Designing an antibody against a NIPSNAP family protein

The surface this antibody Fv covers is a largely helical patch, rich in charged side chains, on a NIPSNAP family protein from Actinomycetes. All structures here, and all verdicts on whether binding rises, falls or holds, are computed rather than measured.

Target: MITCVVEYVIDPAKIEAFERFGRRWMELVDRHGGTHHGYFLPSEGASDKALALFSFPSLAAYEEYRTLFGKDPEFIEADRIRDESGCVLRYERTFMRPLLPDAP

Starting design: VH: QVQLQQSGAELARPGASVKLSCKASGYTSTSARESWVKQRTGQGLEWIGENYLSFGKTYHNEKFRGKATLTADKSSSTAYVQLSSLTSEDSAVYFCARREVPPYFHYWGQGTLVTVSA VL: DVLMTQTPLSLPVSLGDQASISCRSSQSLEHPDGDNGLEWYLQKPGQSPKLLIYKASNRYSGVPDRFSGSGSGTDFTLKISRVEAEDLGVYYCFQNFAAPSTFGGGTKLEIK

Co-folded model of the target and the binder:
């Protein structure tokens, strides 16, 4: 299993658009072979930082999934929220090995 | 080693339909993308569409919407394209291609000639 | 649709020459993870296309190391360091980034 950590710098004035963007992407990841762990939005501290985490069974599974981004209408529309609003100023992606708590 | 074997040449009348097949032999994966490419004599390559087996989704070139229908039978490792309402513009060689996960295995069929004449 | 423009259309060479083929797309082919959805194919007469390069720069299994791909975004290049007789044919670039996927118009590599 591999986890992608996305670090966003967002425009705080456009937080509502960023929330719509995140909700759409959570659905898309979950429906296309991944597991989304959520978006984490500013609360205390920096007003312009957000985080998203999602996992795939392997990097190869993620690579197949990402080929949908320019092809599938739902993915294209989800990115249009970001692109038209300008809610994301920049982002970085890091793929990490998850170390998660065991279930009781 | 995987090989793709396409069905034989088709001779059809205008207005008919044909269904072309592309069978994969050898070890195959369910995490595959199957695509079809058209090439008219002496011309370049034209992408028809592809089927994502993992997600059950198909993407078509709009030029072929209503003309070409892509399907697959995972149990026999066979991809299909059905061409409807044939005209002379559909006379071409039709290739299948298959990409497997890991996405670096890439295979082509030998091509199937379709000839549409009165 | 993403337009793929190949140059040149015909590339006459002598055996042993270096060959270079350009492909330009009407939009970026770069995925968020930095890979590019750009492939190079060779089609010899009477044969199906053969994959040479994927992700703009990765040689497919069994492809000789005299073939190399480079570029990103909208501008891509295929180079053949020493052309051999078996390299003759029509080369296509292909984007598999956006639907519909599209081929370039082809470049015929032929003997002077």
């Amino acid at each position: 299993m591999i986890t992608c950590v996305v670090e966003y710098v967002i425009d705080p004035a456009k937080i509502e658009a960023f929330e719509r963007f995140g909700r759409r992407w959570m659905e898309l990841v979950d429906r296309h072979g991944g597991t989304h762990h959520g978006y984490f939005l500013p609360s205390e501290g920096a007003s312009d930082k957000a985080l998203a985490l999602f996992s795939f069974p392997s990097l190869a599974a993620y690579e197949e999934y990402r080929t949908l981004f320019g092809k599938d209408p739902e993915f294209i529309e989800a990115d249009r929220i970001r692109d038209e609003s300008g809610c994301v100023l920049r982002y970085e992606r890091t793929f990490m090995r998850p170390l998660l708590p065991d279930a009781p | 080693q995987v090989q793709l074997q396409q069905s034989g040449a088709e001779l059809a009348r205008p207005g008919a339909s044909v269904k072309l097949s592309c069978k994969a032999s050898g070890y195959t994966s369910t995490s595959a993308r199957e695509s079809w490419v058209k090439q008219r004599t002496g011309q370049g390559l034209e992408w028809i569409g592809e089927n994502y087996l993992s997600f059950g989704k198909t993407y078509h070139n709009e030029k072929f919407r209503g003309k070409a229908t892509l399907t697959a039978d995972k149990s026999s490792s066979t991809a299909y394209v059905q061409l409807s309402s044939l005209t002379s513009e559909d006379s071409a060689v039709y290739f299948c291609a298959r990409r497997e996960v890991p996405p670096y295995f890439h295979y082509w069929g030998q091509g199937t000639l379709v000839t549409v004449s009165a | 649709d993403v337009l793929m423009t190949q140059t040149p259309l015909s590339l006459p060479v002598s055996l042993g020459d270096q060959a270079s083929i350009s492909c330009r797309s009407s939009q970026s082919l770069e995925h968020p993870d930095g890979d590019n959805g750009l492939e190079w194919y060779l089609q010899k007469p009477g044969q199906s296309p053969k994959l040479l390069i994927y992700k703009a720069s990765n040689r497919y299994s069994g492809v000789p190391d005299r073939f190399s791909g480079s570029g990103s975004g909208t501008d891509f290049t295929l180079k053949i360091s020493r052309v051999e007789a078996e390299d003759l044919g029509v080369y296509y670039c292909f984007q598999n980034f956006a639907a519909p996927s599209t081929f370039g118009g082809g470049t015929k590599l032929e003997i002077k």

Numbering runs sequentially along each chain. Binder residues are marked VH or VL, and unmarked residues belong to the target. Each design mutates the baseline, meaning the best design so far.

1. How is binding affected by VH F to Y at position 55 and Y to V at 59, with VL A to Q at 99? Very negatively, the prediction says. No reliable pose emerges. Valine probably cannot replace VH Y59, which rests against L68 and K71 and hydrogen-bonds to D72, though any of the mutations could contribute.

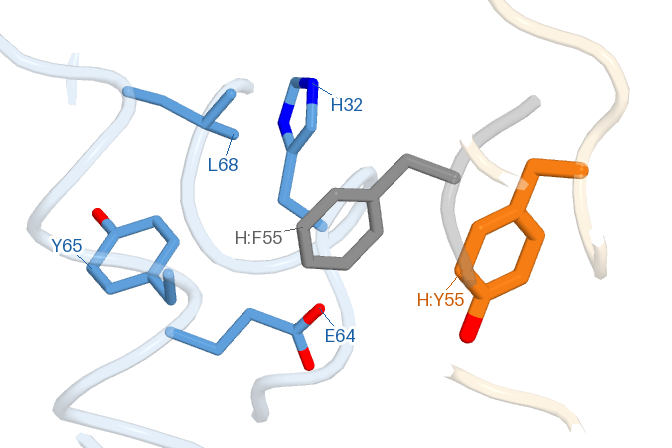
VH F to Y at position 55, overlaid near H32, Y65 and L68, with the old side chain gray, the new orange and target residues blue. Dashes in these pictures mark polar contacts in a single prediction; the text follows the consensus of the predictions, so the two can differ.

2. Weaker or stronger: the binder with VH S to T at position 31, Y to E at 59, V to I at 101 and P to N at 103? Much weaker, as modelled. Its placement is uncertain, but glutamate at VH 59 would remove the ring and might repel D72.

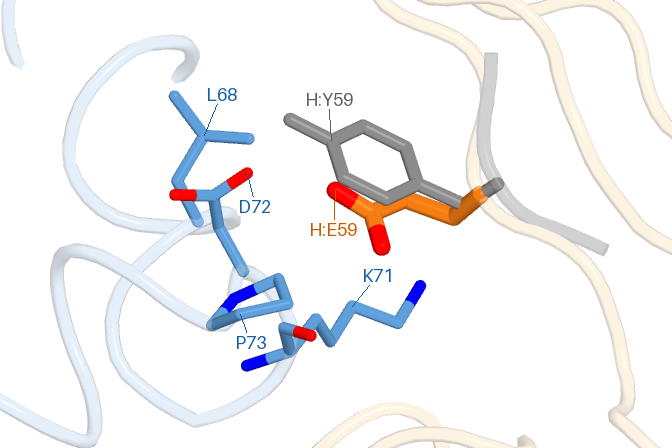
VH Y to E at position 59, beside L68, K71 and D72.

3. Is VL H to Y at position 31, with A to P at 99 and S to M at 101, harmful or helpful? Very harmful, by prediction. New contacts cannot be assigned. In the baseline, VL H31 lies against R66, and VL A99 shares a backbone hydrogen bond with G70 that proline might disturb.

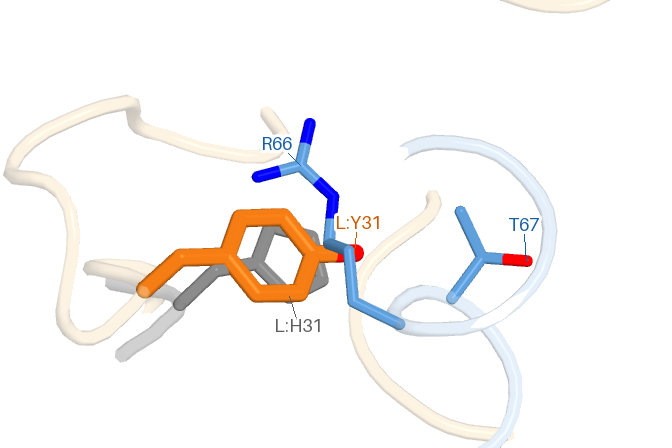
VL H to Y at position 31, overlaid near R66 and T67.

4. How does binding respond to VH E to Y at position 50, with VL A to R at 98 and A to H at 99? It is predicted to fall sharply. The pose is unresolved. Tyrosine cannot keep the salt bridge from VH E50 to K71, and arginine may repel that same lysine.

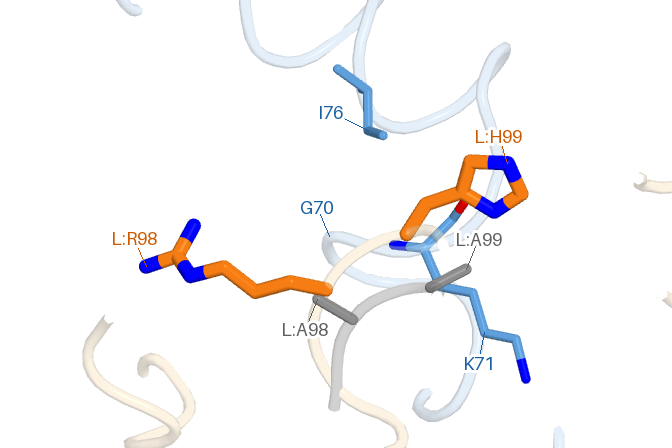
VL A to R at position 98 and A to H at 99, near G70 and K71.

5. Weaker or stronger: VH E to Y at position 50, Y to D at 52 and P to M at 103, with VL A to E at 99? Far weaker, as computed. No dependable complex forms. Plausible costs are the VH E50 salt bridge and the VH Y52 ring, which covers E64 and L68.

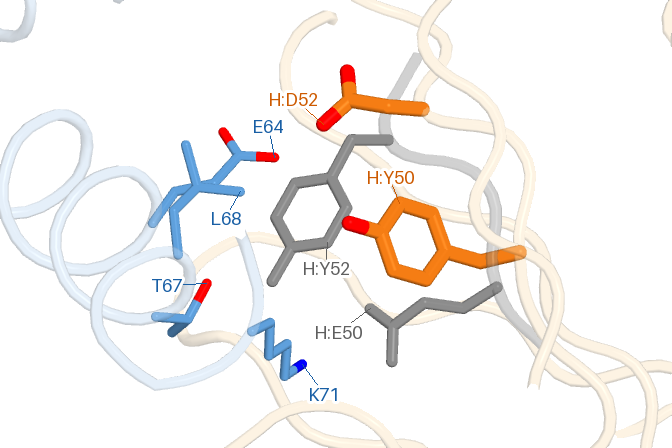
VH E to Y at position 50 and Y to D at 52, overlaid near E64, L68 and K71.

6. Does VL D to E at position 35, with F to M at 97 and A to K at 99, harm or help? It harms predicted binding greatly. With no trustworthy pose, explanations are tentative: the longer acid may misalign the VL D35 bridge to R66, and lysine brings positive charge toward K71.

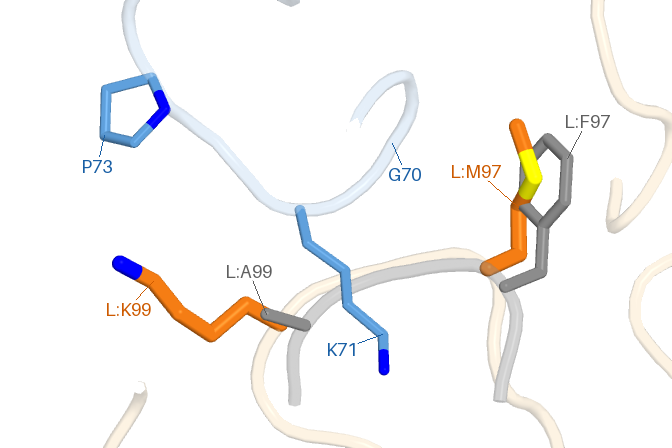
VL F to M at position 97 and A to K at 99, near G70 and K71.

7. How is binding affected by VH Y to G at position 52 and K to A at 57, with VL K to I at 55 and N to S at 96? Very negatively, in the model. Docking is uncertain. The shortened residues presumably forfeit VH Y52's hydrogen bonds to T67 and K71, and VH K57's salt bridges to D72 and E74.

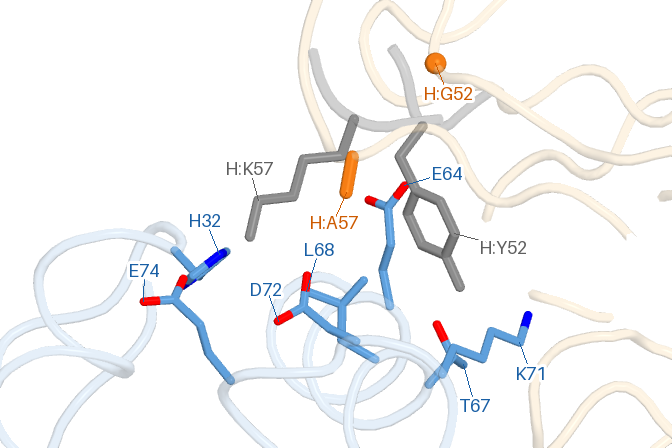
VH Y to G at position 52 and K to A at 57, overlaid near T67, K71, D72 and E74.

8. Weaker or stronger: VH K to P at position 57, with VL P to R at 32 and D to E at 33? Much weaker, by prediction. No convincing pose appears. Proline removes VH K57's charge pairing and may distort its loop, which could mask whatever the VL mutations do.

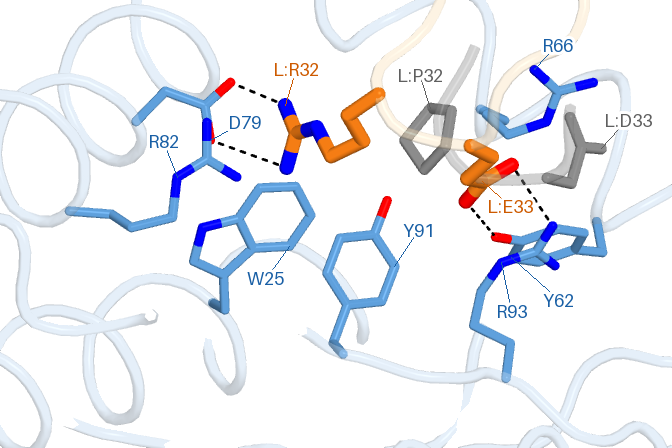
VL P to R at position 32 and D to E at 33, near R66, D79 and R93.

9. Is VH S to H at position 31 and V to F at 101, with VL P to R at 32, harmful or helpful? Helpful, the prediction suggests. Where the smaller residues only graze the helix, VH H31 meets A60 and A61 and hydrogen-bonds to E64, while VH F101 covers A60 and E63. VL R32 keeps proline's contacts with F69 and R93, reaches W25 and Y91, and pairs with D79, despite nearby R82. Greater reach may explain the joint gain, and this becomes the baseline.

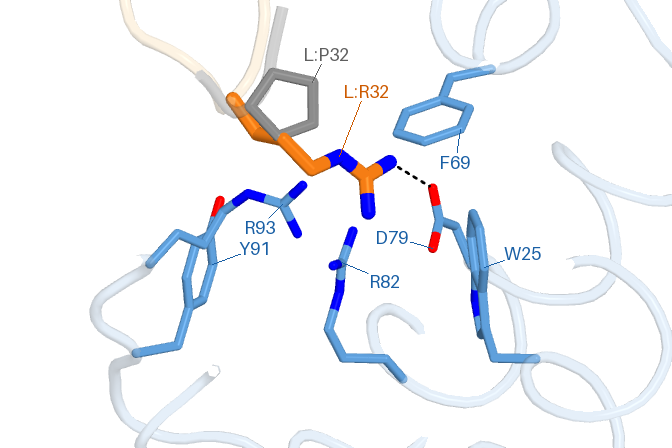
VL P to R at position 32, among W25, D79, R82 and Y91.

10. How does binding respond to VH R to W at position 33, with VL H to N at 31 and A to P at 99? It is expected to drop steeply. VH 33 still touches T67, and VL 99 still touches K71. VL N31, however, loses histidine's hydrogen bonds to R66 and its packing against R66 and F69, a likely cost. VL R32 also trades D79 for D83.

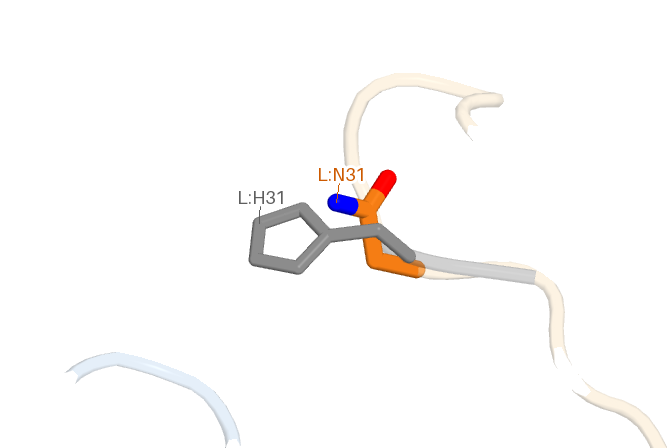
VL H to N at position 31, overlaid on the new pose, with no target residue close enough to draw.

11. Weaker or stronger: VL D to E at position 33, N to D at 96 and A to V at 99? Neither, as modelled. VL E33 keeps the bridges to R66 and R93, VL D96 turns a hydrogen bond with K71 into a salt bridge, and VL V99 stays against K71. VL H31 loses its hydrogen bonds to R66, perhaps cancelling any gain. The baseline stands.

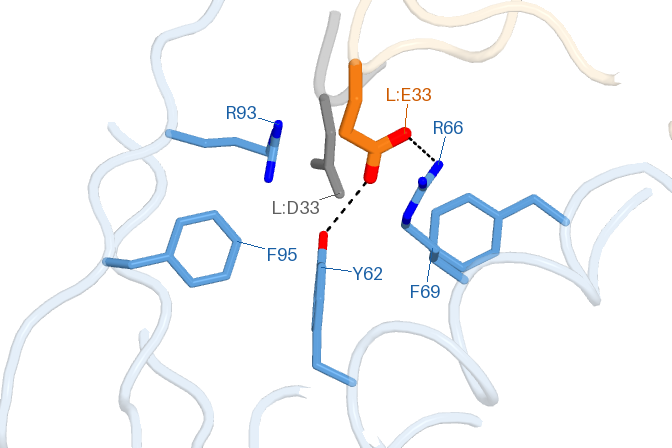
VL D to E at position 33, beside Y62, R66 and R93.

12. Is VH E to R at position 50 and Y to P at 59, with VL H to R at 31, harmful or helpful? Very harmful, computationally. The binder finds no settled position. Arginines replace partners of K71 and R66, so repulsion is plausible, and the VH Y59 ring disappears too.

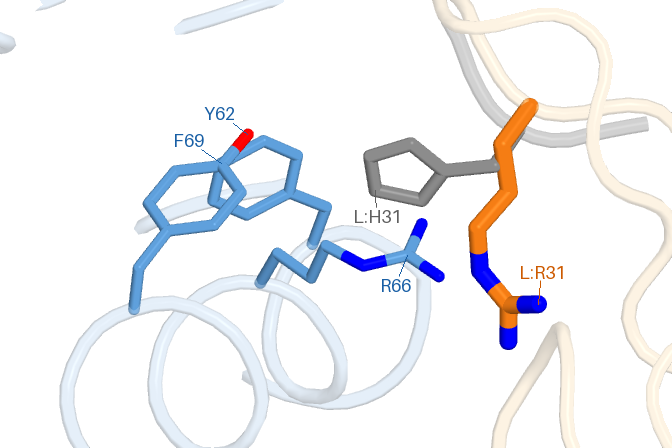
VL H to R at position 31, overlaid near Y62, R66 and F69.

13. How is binding affected by VH F to L at position 55 and P to E at 103, with VL A to Y at 98? Positively, by prediction. VL Y98 lies against G70, which alanine only brushes; glycine's exposed backbone may suit a flat ring. VH L55 keeps H32 and E64 but gives up Y65 and L68, VH E103 skims T67, and VH K57 loses E74. These mixed contacts do not fully explain the gain. All three mutations join the baseline.

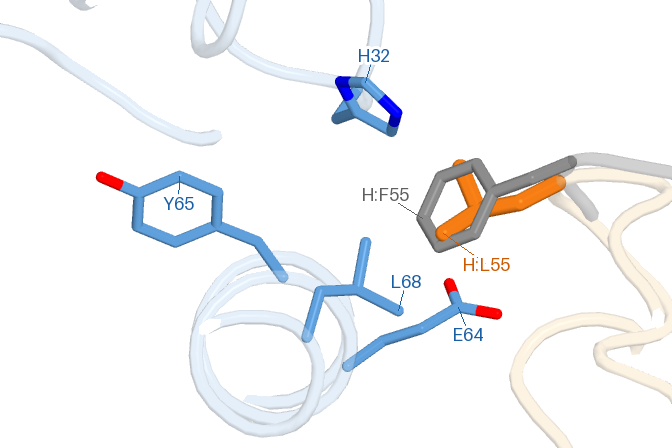
VH F to L at position 55, near H32, E64, Y65 and L68.

14. Weaker or stronger: VL D to E at position 33, N to D at 96, F to L at 97 and A to V at 99? Stronger, as computed. VL E33 adds packing against Y62 and R93, VL D96 gains a salt bridge to K71, and VL R32 picks up D83. VL V99 still touches K71, and VL 97 remains peripheral. Design 11 shares three of these mutations but has a different baseline, so leucine alone cannot take the credit. All four carry forward.

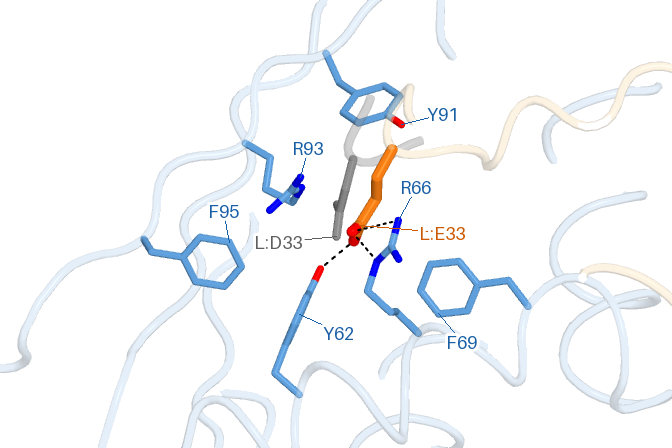
VL D to E at position 33, among Y62, R66, Y91 and R93.

15. Does VH Y to E at position 52, with Y to V at 59 and F to V at 101, harm or help? It badly harms modelled binding. VH E52 scarcely reaches T67, VH V59 has no lasting contact, and VH V101 keeps A60 and E63 but loses E64 and T67. Removing three rings together probably strips too much packing from the helix.

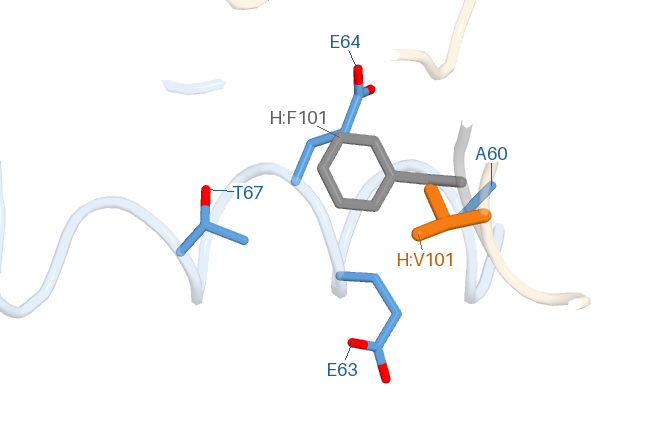
VH F to V at position 101, beside A60, E63, E64 and T67.

16. How is binding affected by VH E to D at position 50 and F to N at 101, with VL D to Q at 35 and V to Y at 99? Very negatively, the model predicts. VH D50 seems too short to bridge to K71, neutral VL Q35 releases R66, and VH N101 loses the ring's packing along the helix. VL Y99 still meets K71.

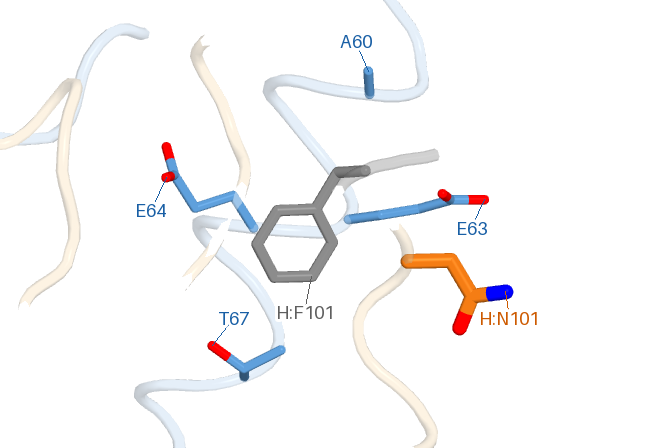
VH F to N at position 101, with A60, E63, E64 and T67.

The best overall is design 14, which also carries the mutations of designs 9 and 13. It is predicted to bind far better than the start, with a confidently modelled interface.

Final design: VH: QVQLQQSGAELARPGASVKLSCKASGYTSTHARESWVKQRTGQGLEWIGENYLSLGKTYHNEKFRGKATLTADKSSSTAYVQLSSLTSEDSAVYFCARREFPEYFHYWGQGTLVTVSA VL: DVLMTQTPLSLPVSLGDQASISCRSSQSLEHREGDNGLEWYLQKPGQSPKLLIYKASNRYSGVPDRFSGSGSGTDFTLKISRVEAEDLGVYYCFQDLYVPSTFGGGTKLEIK

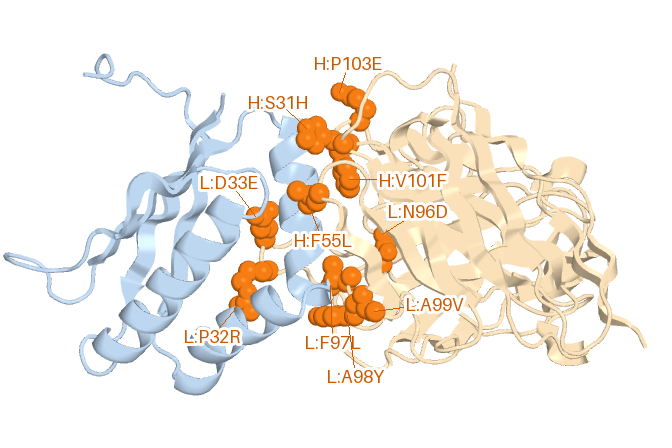
The final complex, with the target pale blue, the binder pale orange and side chains that differ from the start as orange spheres.

The predictions favor acids facing the target's basic residues: VH E50 and VL D96 at K71, VL E33 at R66 and R93, and VL D35 at R66. They also favor long basic side chains facing its acids, with VH K57 at D72 and VL R32 at D79 and D83. Rings supply much of the packing: VH H31, Y52, Y59 and F101 along A60 to D72, VL H31 at R66 and F69, and VL Y98 at G70. Because the mutations come in groups, individual preferences remain inferences. The changes to avoid appear to be stripping those rings, shortening VH E50, neutralizing the paired acids, and adding positive charge beside K71 or R66.